# Mutating a nanobody against a Gulosibacter cupin domain-containing protein

Target, a cupin domain-containing protein from Gulosibacter: MFEHPSVPAIQGTTATTHHKAADLPVPRELVPSEHAPSDGCEAGVTELGEFAGCEYGIWEMSTGVMHDTEAEELFVVLEGSATVEFLEPRSASIEIAPGSVVTFAAGTKTRWTVHSERLRKVYLAP

Starting nanobody, numbered sequentially along its chain: QVQLQESGGGLVQPGGSLRLSCAASGFISYNSALSWVRQAPGEGREWVSGIILYNGEKDYADSVKGRFTIARDNVKNTLYLLMDSLKSDDTAVYYCAKGHYGFWIYVPPNVSSWGQGTQVTVSS

The two are predicted to dock like this:
Amino acid sequence: MFEHPSVPAIQGTTATTHHKAADLPVPRELVPSEHAPSDGCEAGVTELGEFAGCEYGIWEMSTGVMHDTEAEELFVVLEGSATVEFLEPRSASIEIAPGSVVTFAAGTKTRWTVHSERLRKVYLAP
Amino acid sequence: QVQLQESGGGLVQPGGSLRLSCAASGFISYNSALSWVRQAPGEGREWVSGIILYNGEKDYADSVKGRFTIARDNVKNTLYLLMDSLKSDDTAVYYCAKGHYGFWIYVPPNVSSWGQGTQVTVSS
Repeated sequence: MFEHPSVPAIQGTTATTHHKAADLPVPRELVPSEHAPSDGCEAGVTELGEFAGCEYGIWEMSTGVMHDTEAEELFVVLEGSATVEFLEPRSASIEIAPGSVVTFAAGTKTRWTVHSERLRKVYLAP
Repeated sequence: QVQLQESGGGLVQPGGSLRLSCAASGFISYNSALSWVRQAPGEGREWVSGIILYNGEKDYADSVKGRFTIARDNVKNTLYLLMDSLKSDDTAVYYCAKGHYGFWIYVPPNVSSWGQGTQVTVSS
């Protein structure tokens, strides 16, 4: 509980926060080989908080290839470049780079290929 | 911040049963995966079981299939691990973990929150 009320109108109670997402540490761990055919692929997440019933945070992946099953989410790329292939349901792959805004439907099966030294995104997930 | 607190560990004979609980407080999106991960003395972390919240899909490590059951009580925001037919090899600290993005199997990079753990000791 804050000492001062930060309550805007009676509908919302979101506290004012500030994060320099490009600068925050995202600890990484090796992706197990069954999810990453390339040696040394790493990924990690730093959760920042909740907004409007959604979790938000920073996700980062090193150079390499990783398969994943996506949750429902929206993200914005901050740094790096990647190709995301959509395996199920199948659709055209996308090329993402800083400023790309992407949404995933829950259960989408993807293959990520990060071309840069790292790819960093801010995500929002219900 | 999500906080996870495990309980229900203890000393049990081989063949015995335990139920572990993980009470969650704070916000957990329905797109999260909740899981149990264990660590025996001197060993790395071993994923045990997980559940995807939005569809309830469950999975288990081969070492525990048929003996362990994961379950969630949405009303109480509590994750359970029902352990039957316990063996000495099940001795470990058991952690509750919250992950992101369709986490089904051990994917440590996607774990955003860990509990403090509860000790399970199976001794003859």

All structures and binding effects described here are computed predictions rather than measurements.

## Step 1: N31->L and H100->K

Mutating the binder with N31->L in CDR1 and H100->K in CDR3 is predicted to impair binding. Originally, N31 touches target A71 and hydrogen-bonds to the target backbone at E72 and P126, while H100 hydrogen-bonds to target E55 and Y123. The mutant cannot be placed reliably, and neither mutation can be blamed individually. The starting design remains the parent sequence.

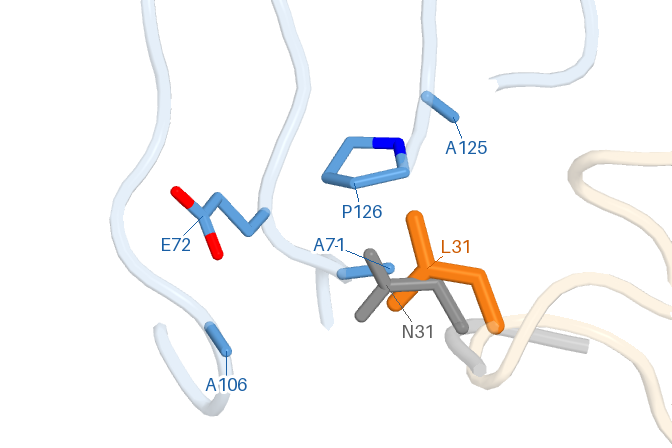
Binder N31->L, with the old side chain gray, the new one orange, and target residues including A71, E72 and P126 blue. Only one of the repeated predictions is pictured each time, with dashes for its possible hydrogen bonds; the text counts only contacts that most of the models share.

## Step 2: I105->M

I105->M in CDR3 leaves predicted binding about the same. Neither side chain touches the target consistently, which may explain the indifference, although binder F103 gains contact with target H35. The parent sequence keeps isoleucine.

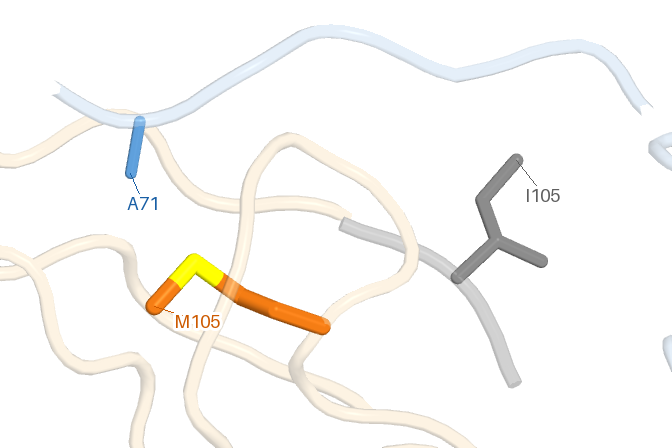
Binder I105->M with target A71, the old binder superimposed on the new pose.

## Step 3: Y101->K and G102->A

Together, Y101->K and G102->A in CDR3 are predicted to improve binding. Y101 rests against target W59, A71, E73 and Y123, whereas K101 forms a salt bridge with target D68 and a hydrogen bond to the target backbone at T69. G102 grazes target T69, and A102 has no consistent partner.

The binder also shifts, allowing its Y30 to make a backbone hydrogen bond with target P126. Pairing lysine with aspartate plausibly helps, but the two mutations share the credit. Both enter the parent sequence.

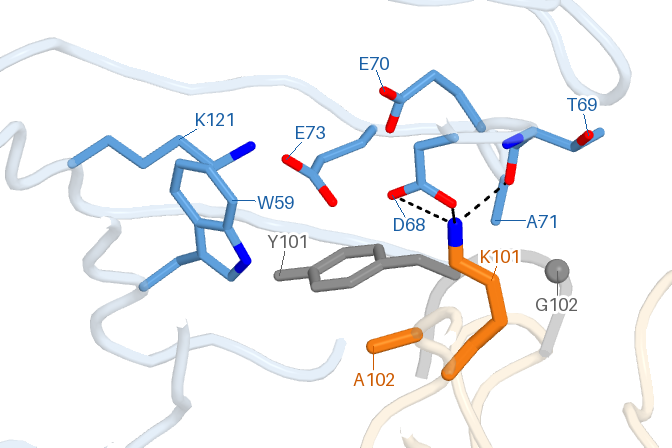
Binder Y101->K and G102->A with target W59, D68, T69, A71 and E73.

## Step 4: N31->L

On its own, N31->L is predicted to improve binding, and it is carried forward. In this parent sequence, N31 touches target A71 and A125 and hydrogen-bonds to target E73. Leucine instead lies against target Y123 and A125, whose ring and methyl group probably suit a nonpolar neighbor. The gain comes even though binder K98 loses its salt bridge to target E55. This casts suspicion on H100->K in step 1, although the parent sequence has since changed.

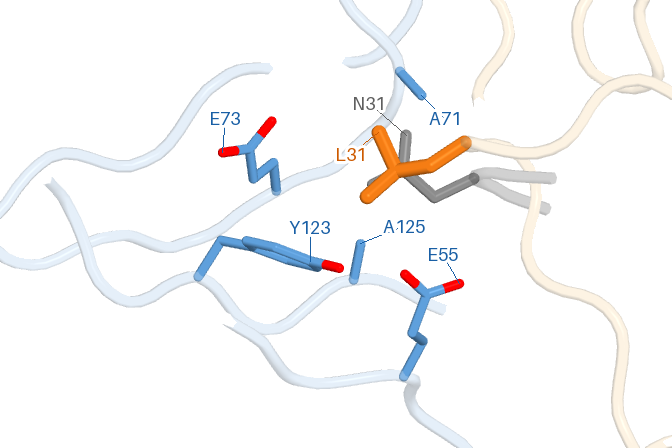
Binder N31->L with target A71, E73, Y123 and A125.

## Step 5: Y106->N

Predicted binding is essentially unchanged by Y106->N in CDR3. Tyrosine hydrogen-bonds to the backbone of target L30 and leans on target P32, while asparagine only brushes that proline. These tyrosine contacts appear dispensable here, but the mutation offers no advantage and is dropped.

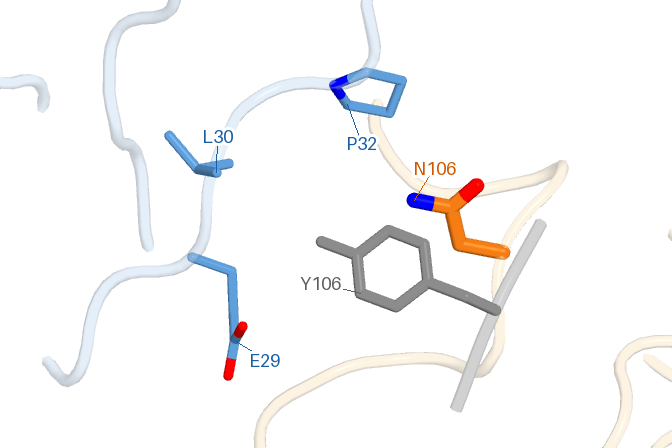
Binder Y106->N with target E29, L30 and P32.

## Step 6: S29->D and I105->T

Combining S29->D in CDR1 with I105->T is predicted to impair binding severely. In the parent sequence, S29 hydrogen-bonds to target E55, and I105 now touches target P32. The mutant has no dependable pose and is discarded. Aspartate may repel the glutamate, and threonine offers the proline less nonpolar surface, but these effects cannot be separated.

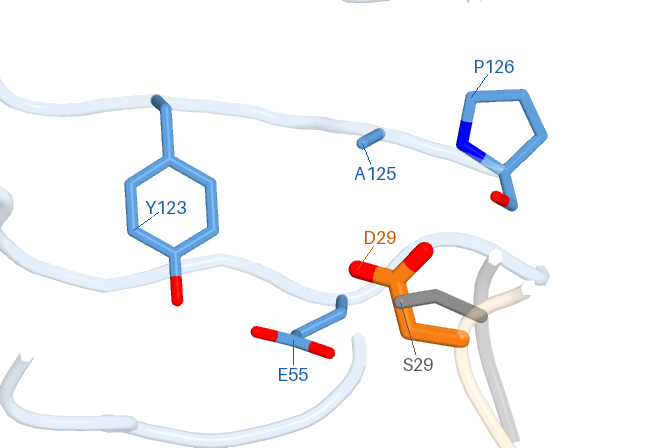
Binder S29->D with target E55, Y123, A125 and P126, the variant superimposed on the earlier pose.

## Step 7: K98->S

K98->S in CDR3 is predicted to impair binding greatly. Lysine forms a salt bridge with target E47, which short, neutral serine cannot reproduce, and the mutant finds no reliable placement. The charge pair probably helps anchor the loop, and K98 stays.

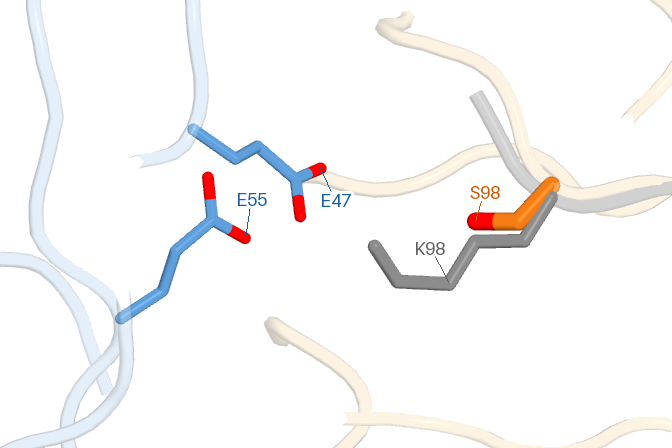
Binder K98->S with target E47 and E55, the variant overlaid on the earlier pose.

## Step 8: P109->N

P109->N in CDR3 is predicted to improve binding greatly. Both residues touch target E29, but asparagine adds a hydrogen bond to it through its own backbone. Proline lacks a backbone NH, so replacing it supplies a donor, which likely accounts for part of the gain. Binder L31, Y54 and H100 also gain contacts with target E55, E70 and E47, respectively. N109 joins the parent sequence.

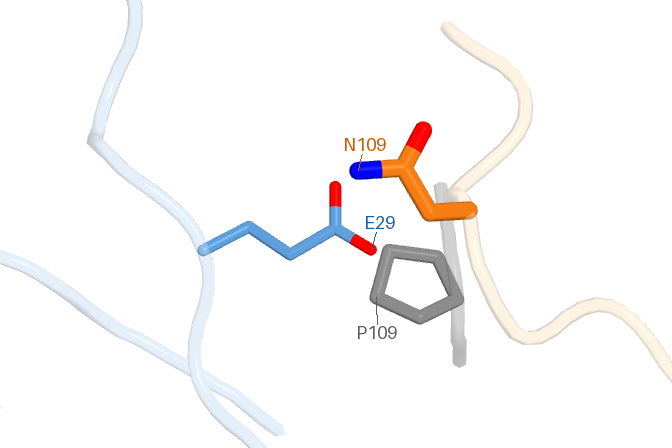
Binder P109->N with target E29.

## Step 9: W104->T

The CDR3 mutation W104->T is predicted to impair binding sharply. Tryptophan spreads across target V31, P32, H35, M66 and D68, and hydrogen-bonds to that aspartate. Threonine scarcely reaches target H35, and the binder shifts. A small side chain apparently cannot replace the broad indole ring, so W104 is retained.

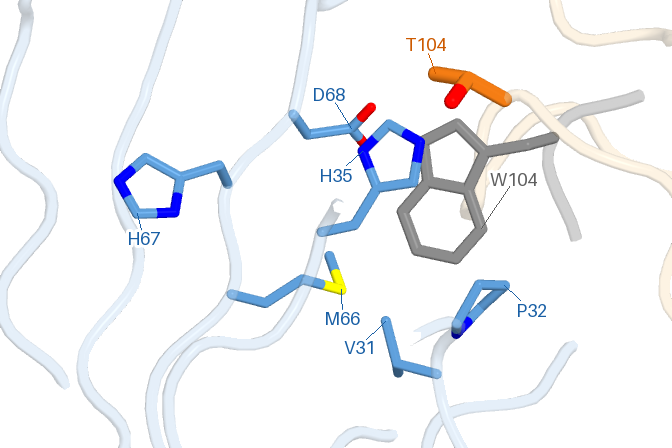
Binder W104->T with target V31, P32, H35, M66 and D68.

## Step 10: L31->R and W104->S

Introduced together, L31->R and W104->S are predicted to impair binding severely. They replace the leucine touching target E55, Y123 and A125 and the tryptophan covering the patch around target H35 and M66. No trustworthy pose emerges, so the share of each mutation is unknown. Neither is kept.

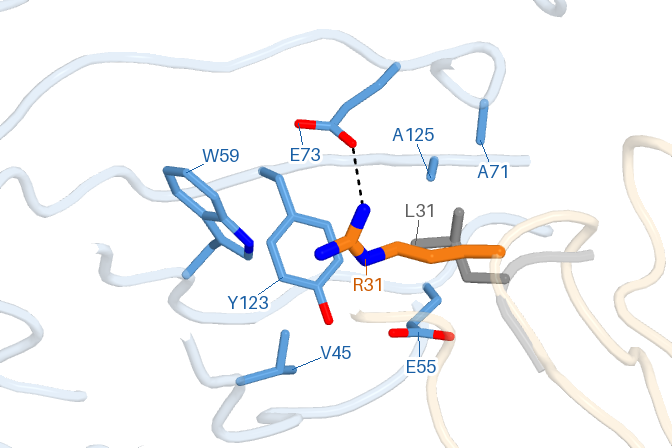
Binder L31->R with target E55, E73, Y123 and A125.

## Step 11: L31->A and Y106->Q

The pair L31->A and Y106->Q is predicted to impair binding and is set aside. Alanine gives up leucine's contacts for glancing ones with target A71, A125 and P126. Y106, which now touches target P32 and hydrogen-bonds to target E34, becomes a glutamine with no lasting partner. Binder H100 also loses its hydrogen bonds to target E55 and Y123. Step 5 hints that shrinking L31 matters more, but it used a different parent sequence.

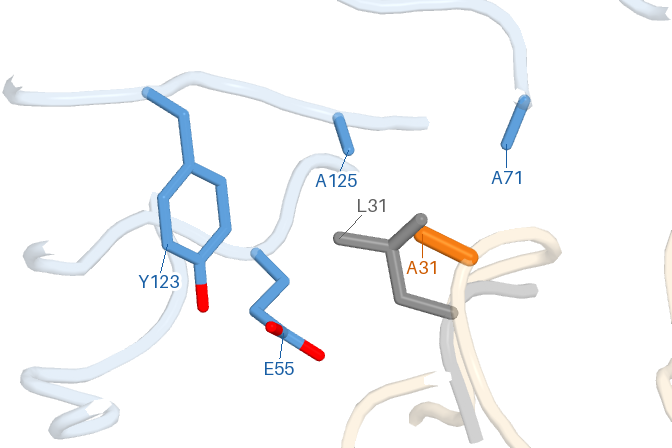
Binder L31->A with target E55, A71, Y123 and A125.

## Step 12: W104->G

W104->G is predicted to impair binding. Of tryptophan's wide footprint, only a faint contact with target H35 survives, again suggesting that the ring matters. Binder A102 gains a backbone hydrogen bond to that histidine, which might explain why the penalty is milder than with threonine. The parent sequence is unchanged.

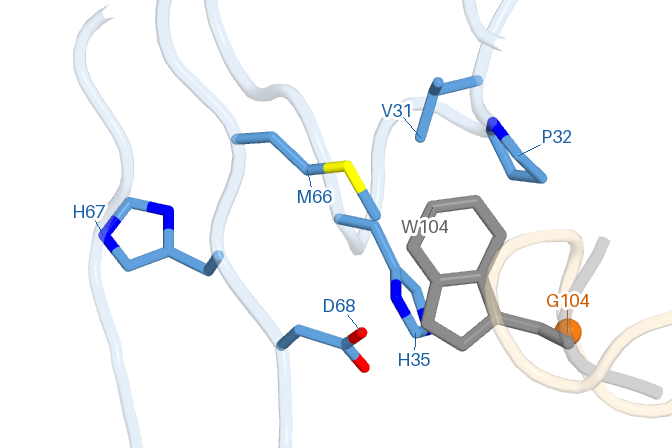
Binder W104->G with target V31, P32, H35, M66 and D68.

## Step 13: N109->Y

The mutation N109->Y is predicted to impair binding, so asparagine stays. Tyrosine preserves the backbone hydrogen bond to target E29 but no longer nestles against that residue. A backbone donor therefore seems to be only part of the benefit in step 8, with side-chain fit also contributing.

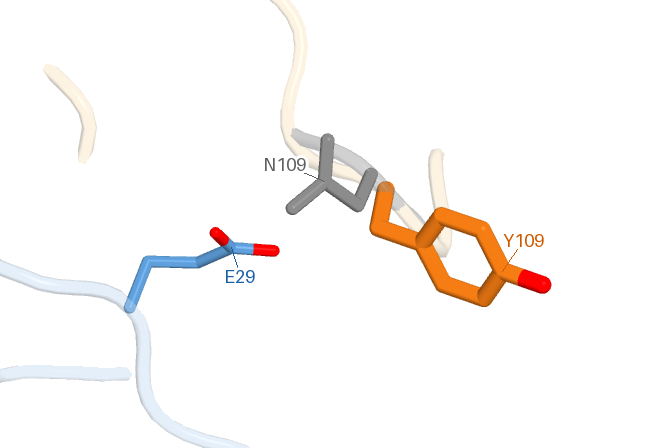
Binder N109->Y with target E29.

## Step 14: L31->R

Taken alone, L31->R is predicted to impair binding greatly and is rejected. Arginine keeps leucine's contacts with target E55, Y123 and A125, adding a salt bridge to the glutamate and a hydrogen bond to the tyrosine. These local gains do not explain the result. The cost may lie in accommodating the longer side chain: binder S29 and Y30 lose close packing with target E55 and P126, and binder Y54 loses its hydrogen bond to the backbone of target T69.

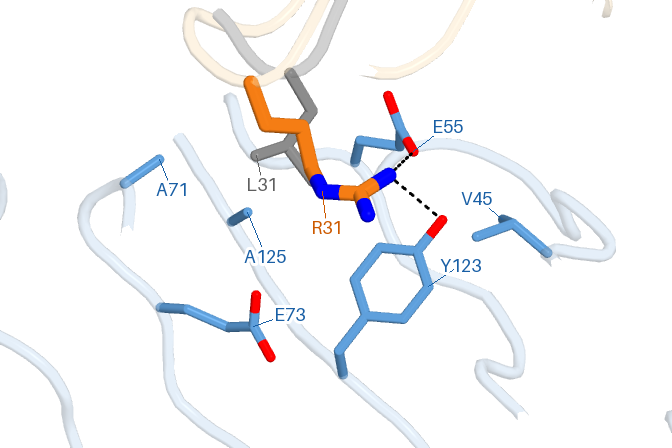
Binder L31->R with target V45, E55, Y123 and A125.

## Step 15: N110->S

In CDR3, N110->S is predicted to impair binding. Asparagine only skims target P27 and E29, and serine makes no consistent contact, so direct interactions explain little. The effect may travel through the loop, since binder W104 loses its grip on target D68 and binder K101 separates from target A71. N110 remains.

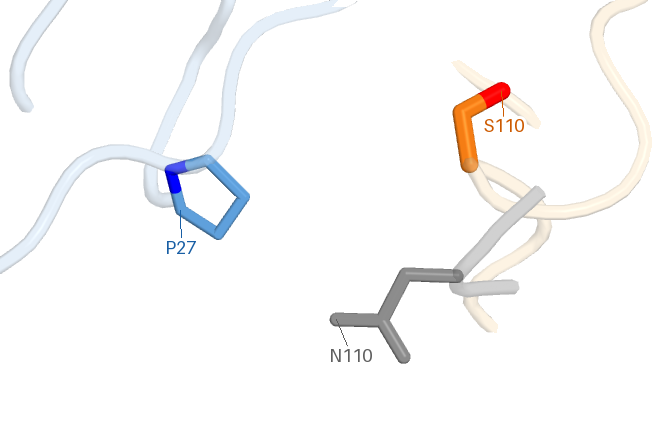
Binder N110->S with target P27.

## Step 16: L31->I and N110->H

Pairing L31->I with N110->H is predicted to impair binding. Isoleucine still meets target Y123 and A125 but exchanges target E55 for A71. Histidine engages target P27 and E29 more fully than asparagine, adding a hydrogen bond to the proline's backbone. Despite further gains elsewhere, binder S29 and H100 both lose hydrogen bonds to target E55, which may tip the balance. Either mutation could be responsible, and neither is adopted.

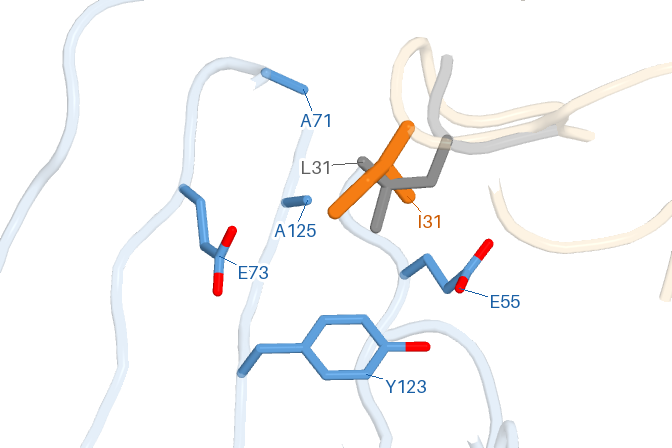
Binder L31->I with target E55, A71, Y123 and A125.

## Step 17: W104->N

W104->N is predicted to impair binding severely. Asparagine touches target P32 and hydrogen-bonds to target E34, but gives up target V31, H35, M66 and D68. A new polar bond seems poor compensation for so much lost surface, and tryptophan stays.

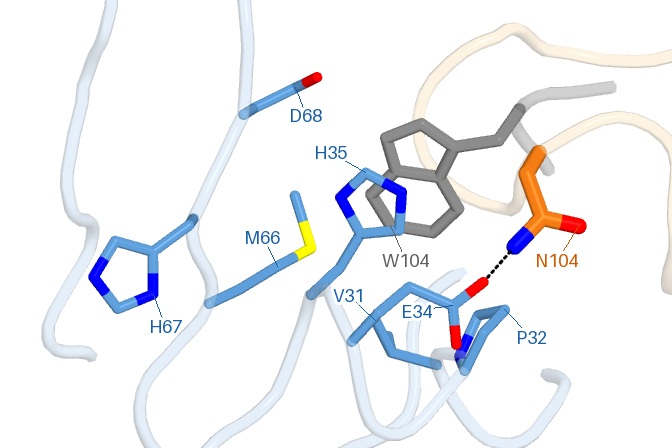
Binder W104->N with target P32, E34, H35, M66 and D68.

## Step 18: L31->Y

L31->Y is predicted to impair binding sharply and is not kept. Tyrosine retains contact with target Y123 and A125 but trades target E55 for E73. Binder H100 loses its hydrogen bond to target Y123, while binder Y54 and A102 separate from target E70 and V45. As with arginine, extra bulk appears to disturb surrounding contacts.

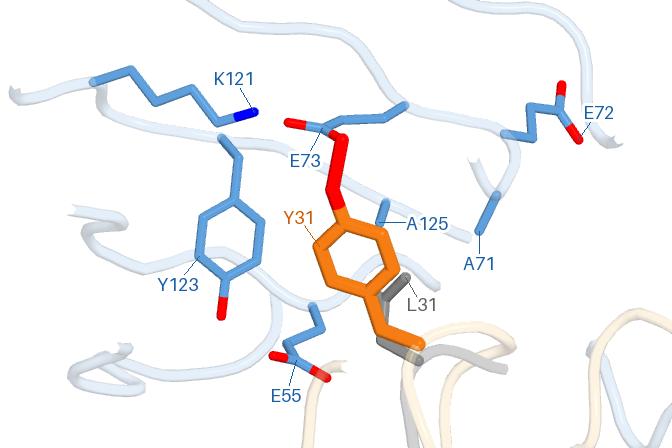
Binder L31->Y with target E55, E73, Y123 and A125.

## N31->L, Y101->K, G102->A and P109->N combined

The best design carries the mutations from steps 3, 4 and 8. Together they are predicted to improve binding greatly over the start, and the interface is modelled with confidence.

Final nanobody: QVQLQESGGGLVQPGGSLRLSCAASGFISYLSALSWVRQAPGEGREWVSGIILYNGEKDYADSVKGRFTIARDNVKNTLYLLMDSLKSDDTAVYYCAKGHKAFWIYVPNNVSSWGQGTQVTVSS

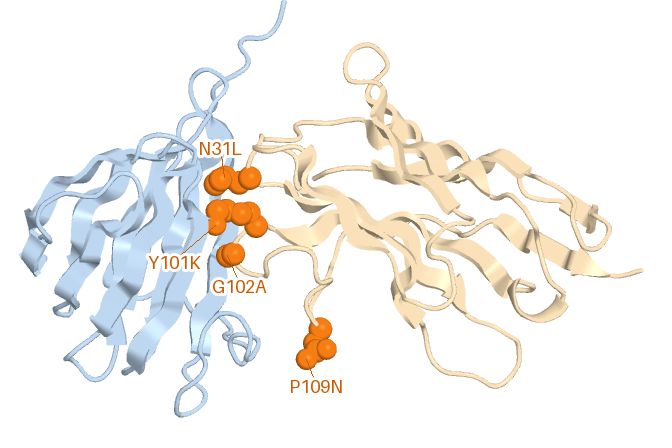
The whole final complex, with the target pale blue, the binder pale orange, and side chains that differ from the start as orange spheres.

## What this target wants from a binder

The predictions favor positive charges placed precisely against this acidic surface: binder K98 beside target E47 and binder K101 beside target D68, the latter tested only together with A102. They also favor tryptophan at binder position 104, covering target V31, P32, H35 and M66, and medium-sized, nonpolar leucine at position 31, against target Y123 and A125. At binder position 109, asparagine offers both a backbone donor and a close fit to target E29. Binder N110 may support the loop indirectly. The hydrogen bonds from binder S29 and H100 to target E55 look worth preserving, though neither position is tested alone.

The predictions argue against removing the charge at binder position 98, shrinking 104, putting proline or tyrosine at 109, or enlarging 31 to arginine or tyrosine. An acid at binder position 29 is also suspect. Even on an acidic target, an added salt bridge can accompany weaker predicted binding when surrounding contacts are lost.